Engineering a nanobody against an EthD domain-containing protein

The target was an EthD domain-containing protein from Pleosporales.

Target sequence: MAAEGQPPLIRITVFAQHNPKLSESEFNEHWATKHGPLVAEWLQKNGIVKYVQYHTTSEARGLLSLPTLSFDGVAEFWVKDYRDFENAYSDPFYHEVVKKDEEYLFDVSTMRVTAGIELSIIEDGKIVEDPHGHL

Starting nanobody, numbered sequentially along the chain: QVQLQESGGGLVQAGGSLRLSCVASGRIDSSYVMVWFRQAPGKERKFVAAIKGGKTGYAESVKGRFTISRDNAKNTVHLQMNSLKPEDTAVYYCHSFLLFSFLDYWGKGTQVTVSS

Computed backbone of the complex, before any changes:
Amino acid sequence: MAAEGQPPLIRITVFAQHNPKLSESEFNEHWATKHGPLVAEWLQKNGIVKYVQYHTTSEARGLLSLPTLSFDGVAEFWVKDYRDFENAYSDPFYHEVVKKDEEYLFDVSTMRVTAGIELSIIEDGKIVEDPHGHL
Amino acid sequence: QVQLQESGGGLVQAGGSLRLSCVASGRIDSSYVMVWFRQAPGKERKFVAAIKGGKTGYAESVKGRFTISRDNAKNTVHLQMNSLKPEDTAVYYCHSFLLFSFLDYWGKGTQVTVSS
């Protein structure tokens, strides 16, 4: 995360359901092994500091005795400036390559977005001594 | 609801110039990505240029010849096309969308024909 004394990174979180034409396993495999490598360099050159795919599977959700949200995946992006994330979408690579793969993977009508900053309280099993310094 | 309307297409000789315009009828602000695509007969629609905020991007085949610009006061996006080639012949479409949204708008297209 951001170093002590630095402004914290902004985290942008995108929830989506997969394209209903795909099975769960087709979605998860393609997203991890094809889409992830496909977008990595494009994201890096456009200021994405960290990119994480959260694969919420029916098996993982079945381990809970709680109501769960009905999303199939969450993509998370860490940036220094919100505009770096948005400016990535003027890059030809998004329009020539990435957008088609997004439309294959996701039901874009289900997408929901939030943004925020992290406040680490425990990290690697240890209490963070000055957690508010990340705000 | 946004409606997009292109204008400025026509017939031009190779080496000439055209300026395309795309006027939006709904509220379009700097949050929208504005894009030009083109489609030659029998081919897939291909990216030409995009603008988001103050950043622009171009397909390699048009870089240095085409310029995308945006006039927020007039709700208009332009594509200045210089040094036109016969391979630039296509229907040009204006496209607009918000990030991570199904709100995705296309114009009806304007024909550009470049004669040799």

All structures and outcomes here came from computational predictions of the interface, and none was measured.

The first variant changed the binder's Phe100 to Gln in CDR3. The phenylalanine had rested against the target's Val14, Phe85, Tyr89, Met111 and Val113. The mutation was predicted to weaken binding greatly, and the starting design was retained. The variant could not be placed reliably on the target. A flexible, polar amide was probably a poor substitute for a flat ring on this largely hydrophobic patch.

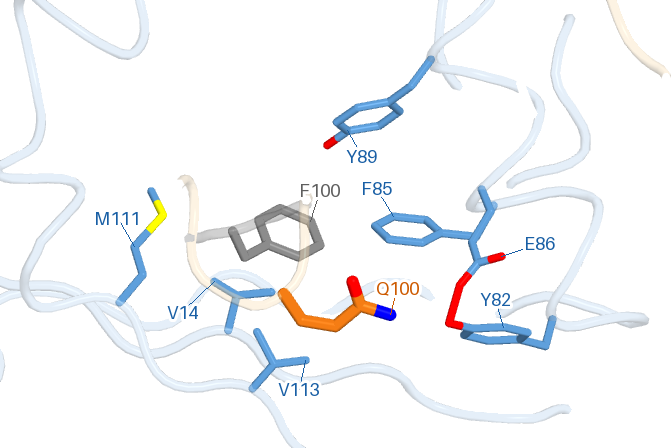
Phe100 to Gln, overlaid on the earlier pose near target Val14, Phe85, Tyr89, Met111 and Val113, with the old side chain gray, the new one orange and target residues blue. These views use one predicted model apiece and draw its polar contacts as dashes; the text goes by what most predictions agree on, which may be fewer bonds.

The next variant changed Thr56 to Ala in CDR2, where the threonine had only grazed target Ser90. This was expected to help, and the variant became the best design so far. Alanine stayed just as peripheral, and binder Leu99 lost its contact with target Glu86, so the contacts did not explain the gain.

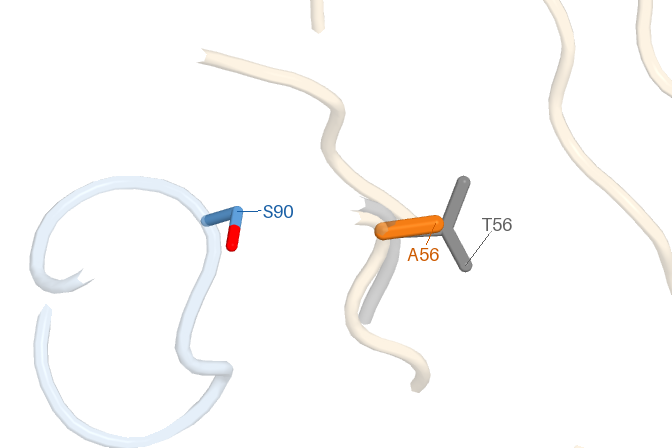
Thr56 to Ala beside target Ser90.

With Ala56 in place, a variant changed the binder's His95 to Asp in CDR3. The histidine had formed a hydrogen bond with target Lys99. The mutation was predicted to destabilize the complex severely and was dropped. Aspartate hardly reached Lys99, although binder Phe102 gained a contact with target Val108. An acid might seem a natural partner for lysine, but this one was probably too short to replace the lost bond.

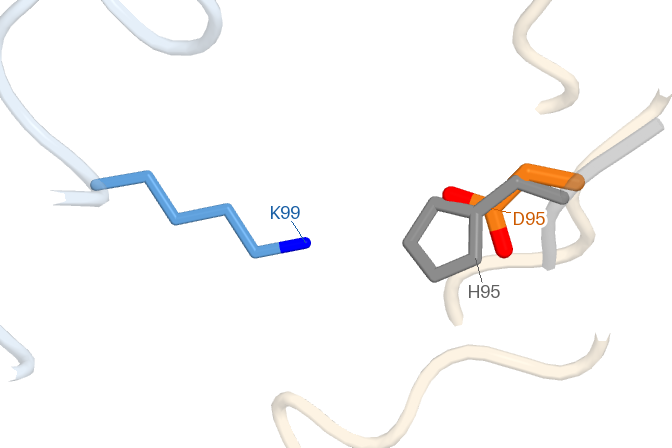
Binder His95 to Asp beside target Lys99.

Two CDR2 mutations came together next, Ala50 to Leu and Ile51 to Asp. The alanine had lain against target Ser90 and His95, while the isoleucine had only brushed Ser90. The pair was expected to hurt and was not kept. Leu50 added a contact with target Pro92, and Asp51 found no steady partner. Elsewhere, binder Glu44 gained a salt bridge to target Lys100 and binder Leu99 met target Phe85, but binder Lys52 and Lys55 lost their packing against target Glu86 and Asn87. Either the added bulk or the new charge may have shifted the loop.

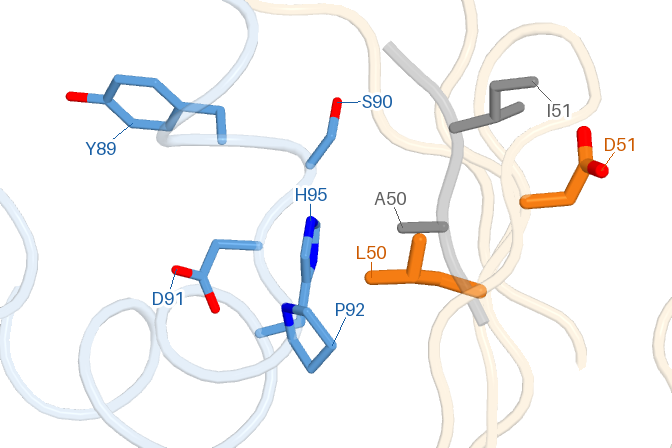
Ala50 to Leu and Ile51 to Asp near target Ser90, Pro92 and His95.

Another CDR2 variant combined Lys52 to Ala with Gly54 to Thr. The lysine had leaned on target Glu86 and formed a salt bridge with it, whereas the glycine had made no lasting contact. Together the mutations were predicted to strengthen binding, and both were carried forward. Ala52 settled against target Tyr89 and Ser90. Thr54 touched target Arg83 and hydrogen-bonded to target Asn87 through both backbone and side chain. Close packing and the new bonds apparently outweighed the salt bridge, though neither mutation could be credited alone.

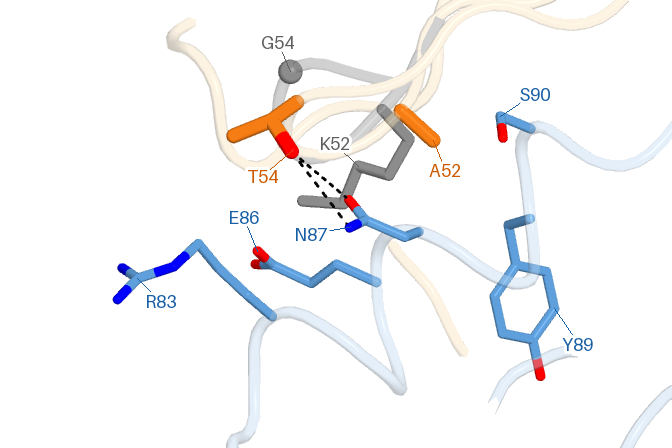
Lys52 to Ala and Gly54 to Thr with target Arg83, Glu86, Asn87, Tyr89 and Ser90.

That design then received Ala50 to Phe and Thr54 to Ser. Ala50 had been touching target His95, and Thr54 had engaged target Arg83 and Asn87. Predicted binding weakened sharply, so the best design so far stood. No dependable bound structure emerged. The large ring may not have fitted where alanine sat, although removing the threonine's methyl group could also have mattered.

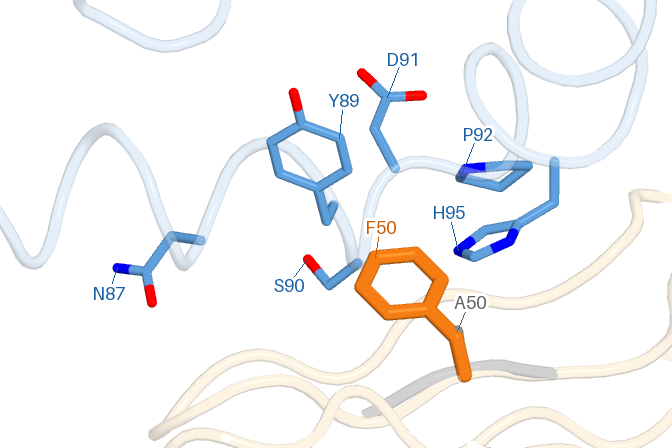
Ala50 to Phe, overlaid on the earlier pose near target Tyr89, Ser90, Pro92 and His95.

The following variant paired Ala50 to Tyr with Gly57 to Thr, also in CDR2. Ala50 had contacted target His95, and the glycine's backbone had hydrogen-bonded to that of target Ser90. These mutations were expected to hurt badly and were discarded. The binder's position was again uncertain. Crowding at position 50 would fit all the larger residues tried there, but each came with a second mutation, and here a branched side chain at 57 might have kept the backbones apart.

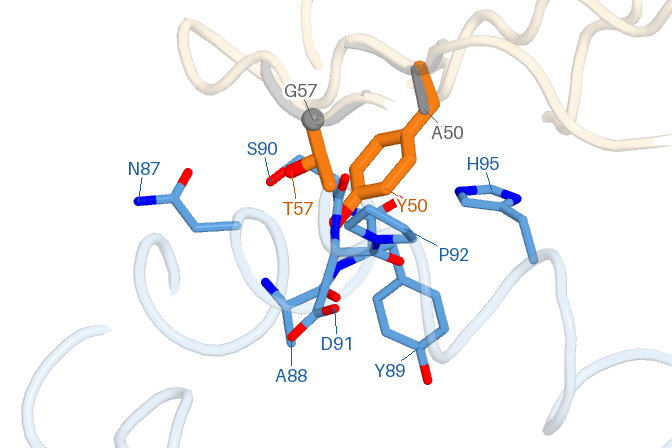
Ala50 to Tyr and Gly57 to Thr, overlaid on the earlier pose near target Tyr89, Ser90, Pro92 and His95.

A single mutation, Ala52 to Asn, replaced the methyl group that had sat against target Tyr89 and Ser90. It was predicted to destabilize the complex greatly, and alanine stayed. Asparagine gave up that packing for a hydrogen bond to the backbone of target Glu86, while binder Thr54 lost its hydrogen bonds to target Asn87. The new polar contact seemed to have come at the cost of the surrounding loop's fit.

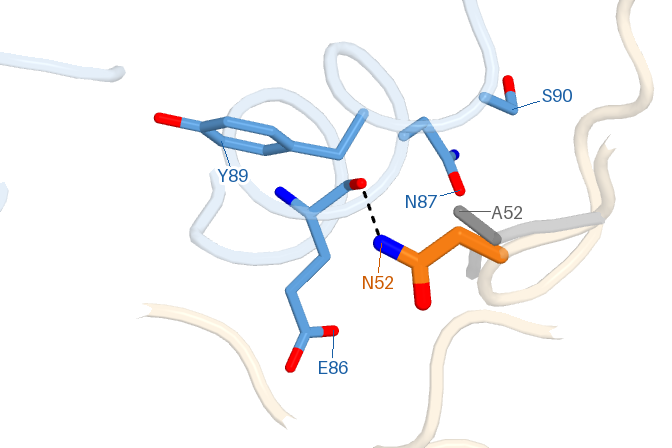
Ala52 to Asn with target Glu86, Asn87, Tyr89 and Ser90.

In CDR3, Phe97 to Tyr added a hydroxyl to a ring that had lain against target Tyr94 and His95. Predicted binding was essentially unchanged, and the mutation was not adopted. Tyrosine kept the contact with target His95 but lost that with Tyr94. Its hydroxyl made no hydrogen bond to the target, which may be why it added nothing.

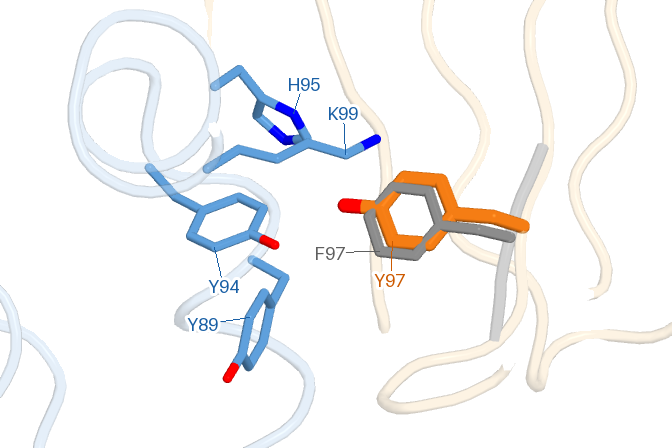
Phe97 to Tyr with target Tyr89, Tyr94, His95 and Lys99.

The next variant joined Lys55 to Ser in CDR2 with Phe100 to Gly in CDR3. The lysine had touched target Asn87, and the phenylalanine had covered target Val14, Phe85, Met111 and Val113. Binding was predicted to be far weaker, and neither mutation was kept. The complex could not be modelled with confidence. Stripping the ring from the hydrophobic patch was the likeliest cause, given the earlier glutamine result, though Ser55 may have contributed.

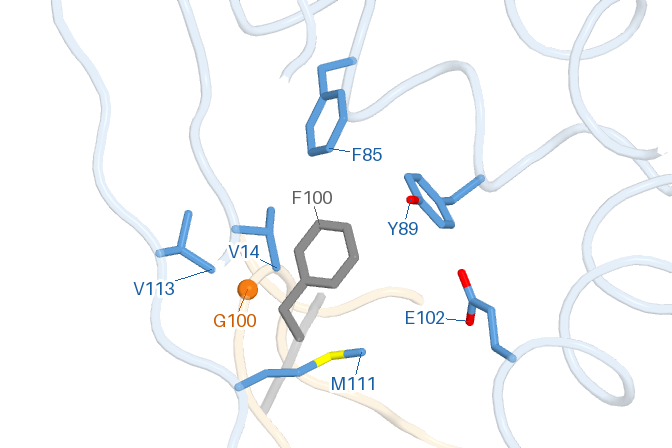
Phe100 to Gly, overlaid on the earlier pose near target Val14, Phe85, Met111 and Val113.

Leu99 to Asp and Phe100 to Leu then altered adjacent CDR3 residues. Leu99 had rested on target Phe85 and Tyr89, beside the patch under Phe100. The combination was predicted to destabilize the complex and was set aside. Asp99 kept the Tyr89 contact and hydrogen-bonded to target Tyr82, but lay near the negative charge of target Glu86. Leu100 reached target Val14, Phe85 and Val113 but not Met111, while binder Phe97 gained a contact with target Tyr89. Charge repulsion and poorer coverage of the patch were both plausible costs.

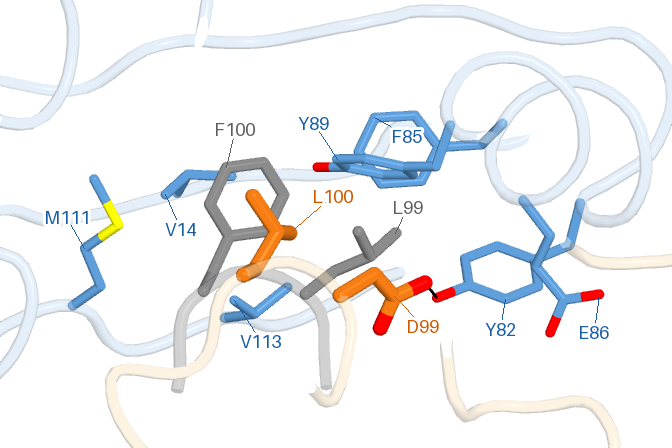
Leu99 to Asp and Phe100 to Leu with target Val14, Tyr82, Phe85, Glu86, Tyr89, Met111 and Val113.

Starting from the same hydrophobic contacts, another variant changed Leu99 to Ile and Phe100 to His. It was expected neither to help nor to hurt, leaving the best design so far in place. Ile99 lay against target Phe85, Glu86 and Tyr89. His100 touched target Tyr82 and Val113 and hydrogen-bonded to Tyr82. A flat ring with a polar partner, beside a residue 99 that remained hydrophobic, may have made up for the lost packing.

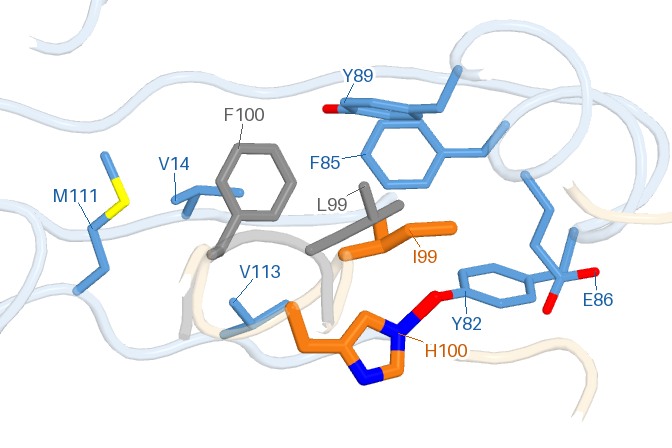
Leu99 to Ile and Phe100 to His with target Tyr82, Phe85, Glu86, Tyr89 and Val113.

Tyr58 to Arg in CDR2 was tried with Phe97 to Met in CDR3. The tyrosine had only skimmed target Pro92, and the phenylalanine had contacted target Tyr94 and His95. The complex was predicted to be about as stable as before, and the pair was not retained. Arg58 remained marginal, Met97 kept only the Tyr94 contact, and binder Asp104 gained a salt bridge to target Lys99. That bridge may have offset the reduced packing.

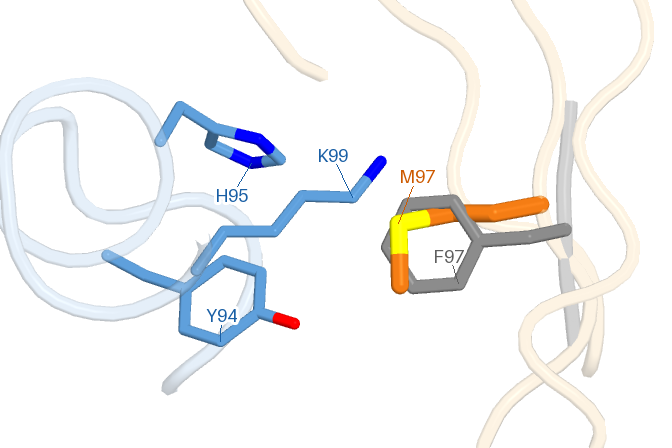
Phe97 to Met with target Tyr94, His95 and Lys99.

Ala56 to Leu in CDR2 and Ser101 to Ile in CDR3 enlarged residues that had scarcely met target Ser90 and Val108, respectively. They made little difference to predicted binding and were not carried forward. Leu56 stayed peripheral, while Ile101 reached target Lys99 and Glu102. Binder Phe97, Leu99 and Phe100 gained contacts with target Tyr89, Tyr82 and Ile12, respectively. However, binder Gly57 lost its backbone hydrogen bond, and binder Phe100 and Phe102 parted from target Met111 and Ser109. The gains and losses apparently cancelled.

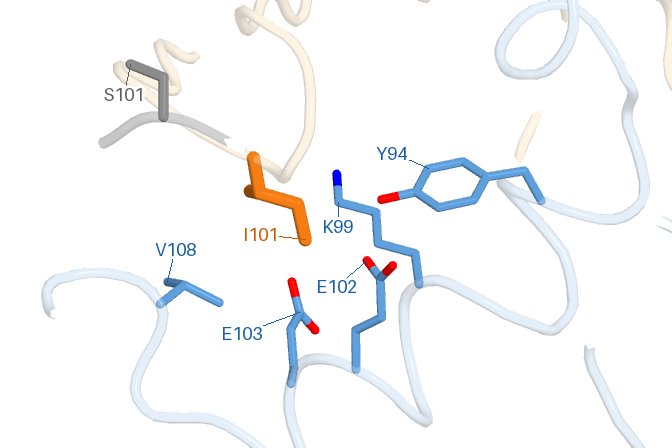
Ser101 to Ile, with the earlier binder overlaid on the new pose, near target Lys99, Glu102 and Val108.

A further CDR3 variant changed Phe102 to Ala and Asp104 to Glu. The phenylalanine had touched target Ser109, and the aspartate had no steady partner in the best design so far. The pair was predicted to stabilize the complex and was kept. Ala102 still met Ser109, and Glu104 formed a salt bridge with target Lys99, although it also approached the like charge of target Glu103 and binder Gly57 lost its backbone bond to target Ser90. The longer acid probably reached the lysine more easily, and the ring at 102 seemed dispensable, but the two effects were not separated.

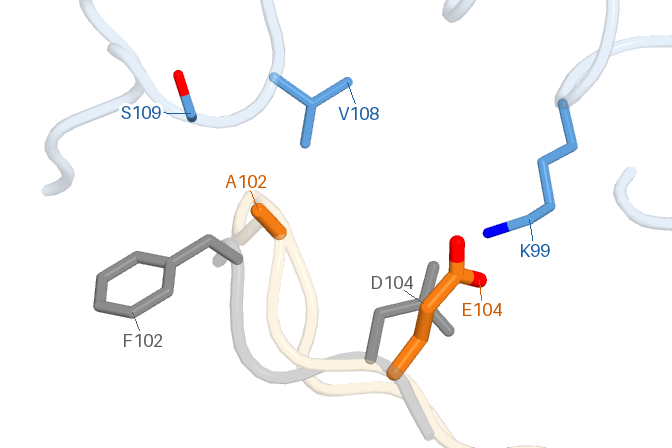
Phe102 to Ala and Asp104 to Glu with target Lys99, Val108 and Ser109.

This variant was the best design overall, carrying Lys52 to Ala, Gly54 to Thr, Thr56 to Ala, Phe102 to Ala and Asp104 to Glu. It was predicted to bind far more strongly than the starting nanobody, and its interface was modelled with confidence.

Final sequence: QVQLQESGGGLVQAGGSLRLSCVASGRIDSSYVMVWFRQAPGKERKFVAAIAGTKAGYAESVKGRFTISRDNAKNTVHLQMNSLKPEDTAVYYCHSFLLFSALEYWGKGTQVTVSS

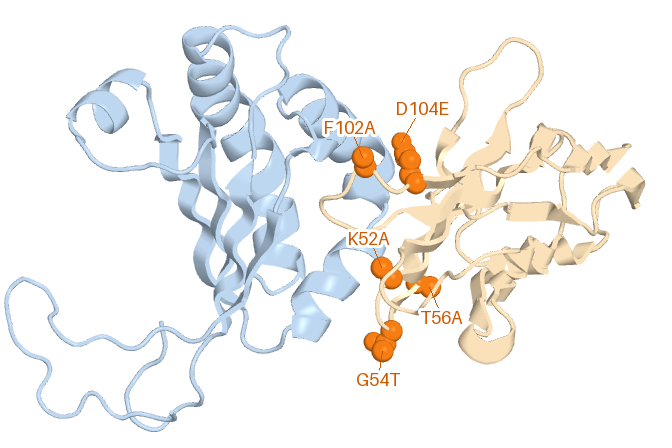
The whole final complex, with the target pale blue, the binder pale orange and side chains that differ from the start as orange spheres.

Against this target, the predictions favored a flat ring at binder position 100, with phenylalanine covering target Val14, Phe85, Met111 and Val113 and histidine tolerated alongside Ile99. They also favored hydrophobic side chains at 99 and 97, against target Tyr89, Tyr94 and His95. The binder's framework Phe47, never varied, lay on target Pro92, His95 and Glu96. In CDR2, the preferred arrangement was alanine at 50, 52 and 56, with Thr54 hydrogen-bonding to target Asn87 and Lys55 resting against it. A small residue at 102 was favored together with a glutamate at 104 that could reach target Lys99.

The predictions argued against glutamine at binder position 100, aspartate at 95 and asparagine at 52. Less certainly, because these came in paired mutations, they also disfavored bulky residues at 50, glycine at 100 and a negative charge at 99 beside target Glu86.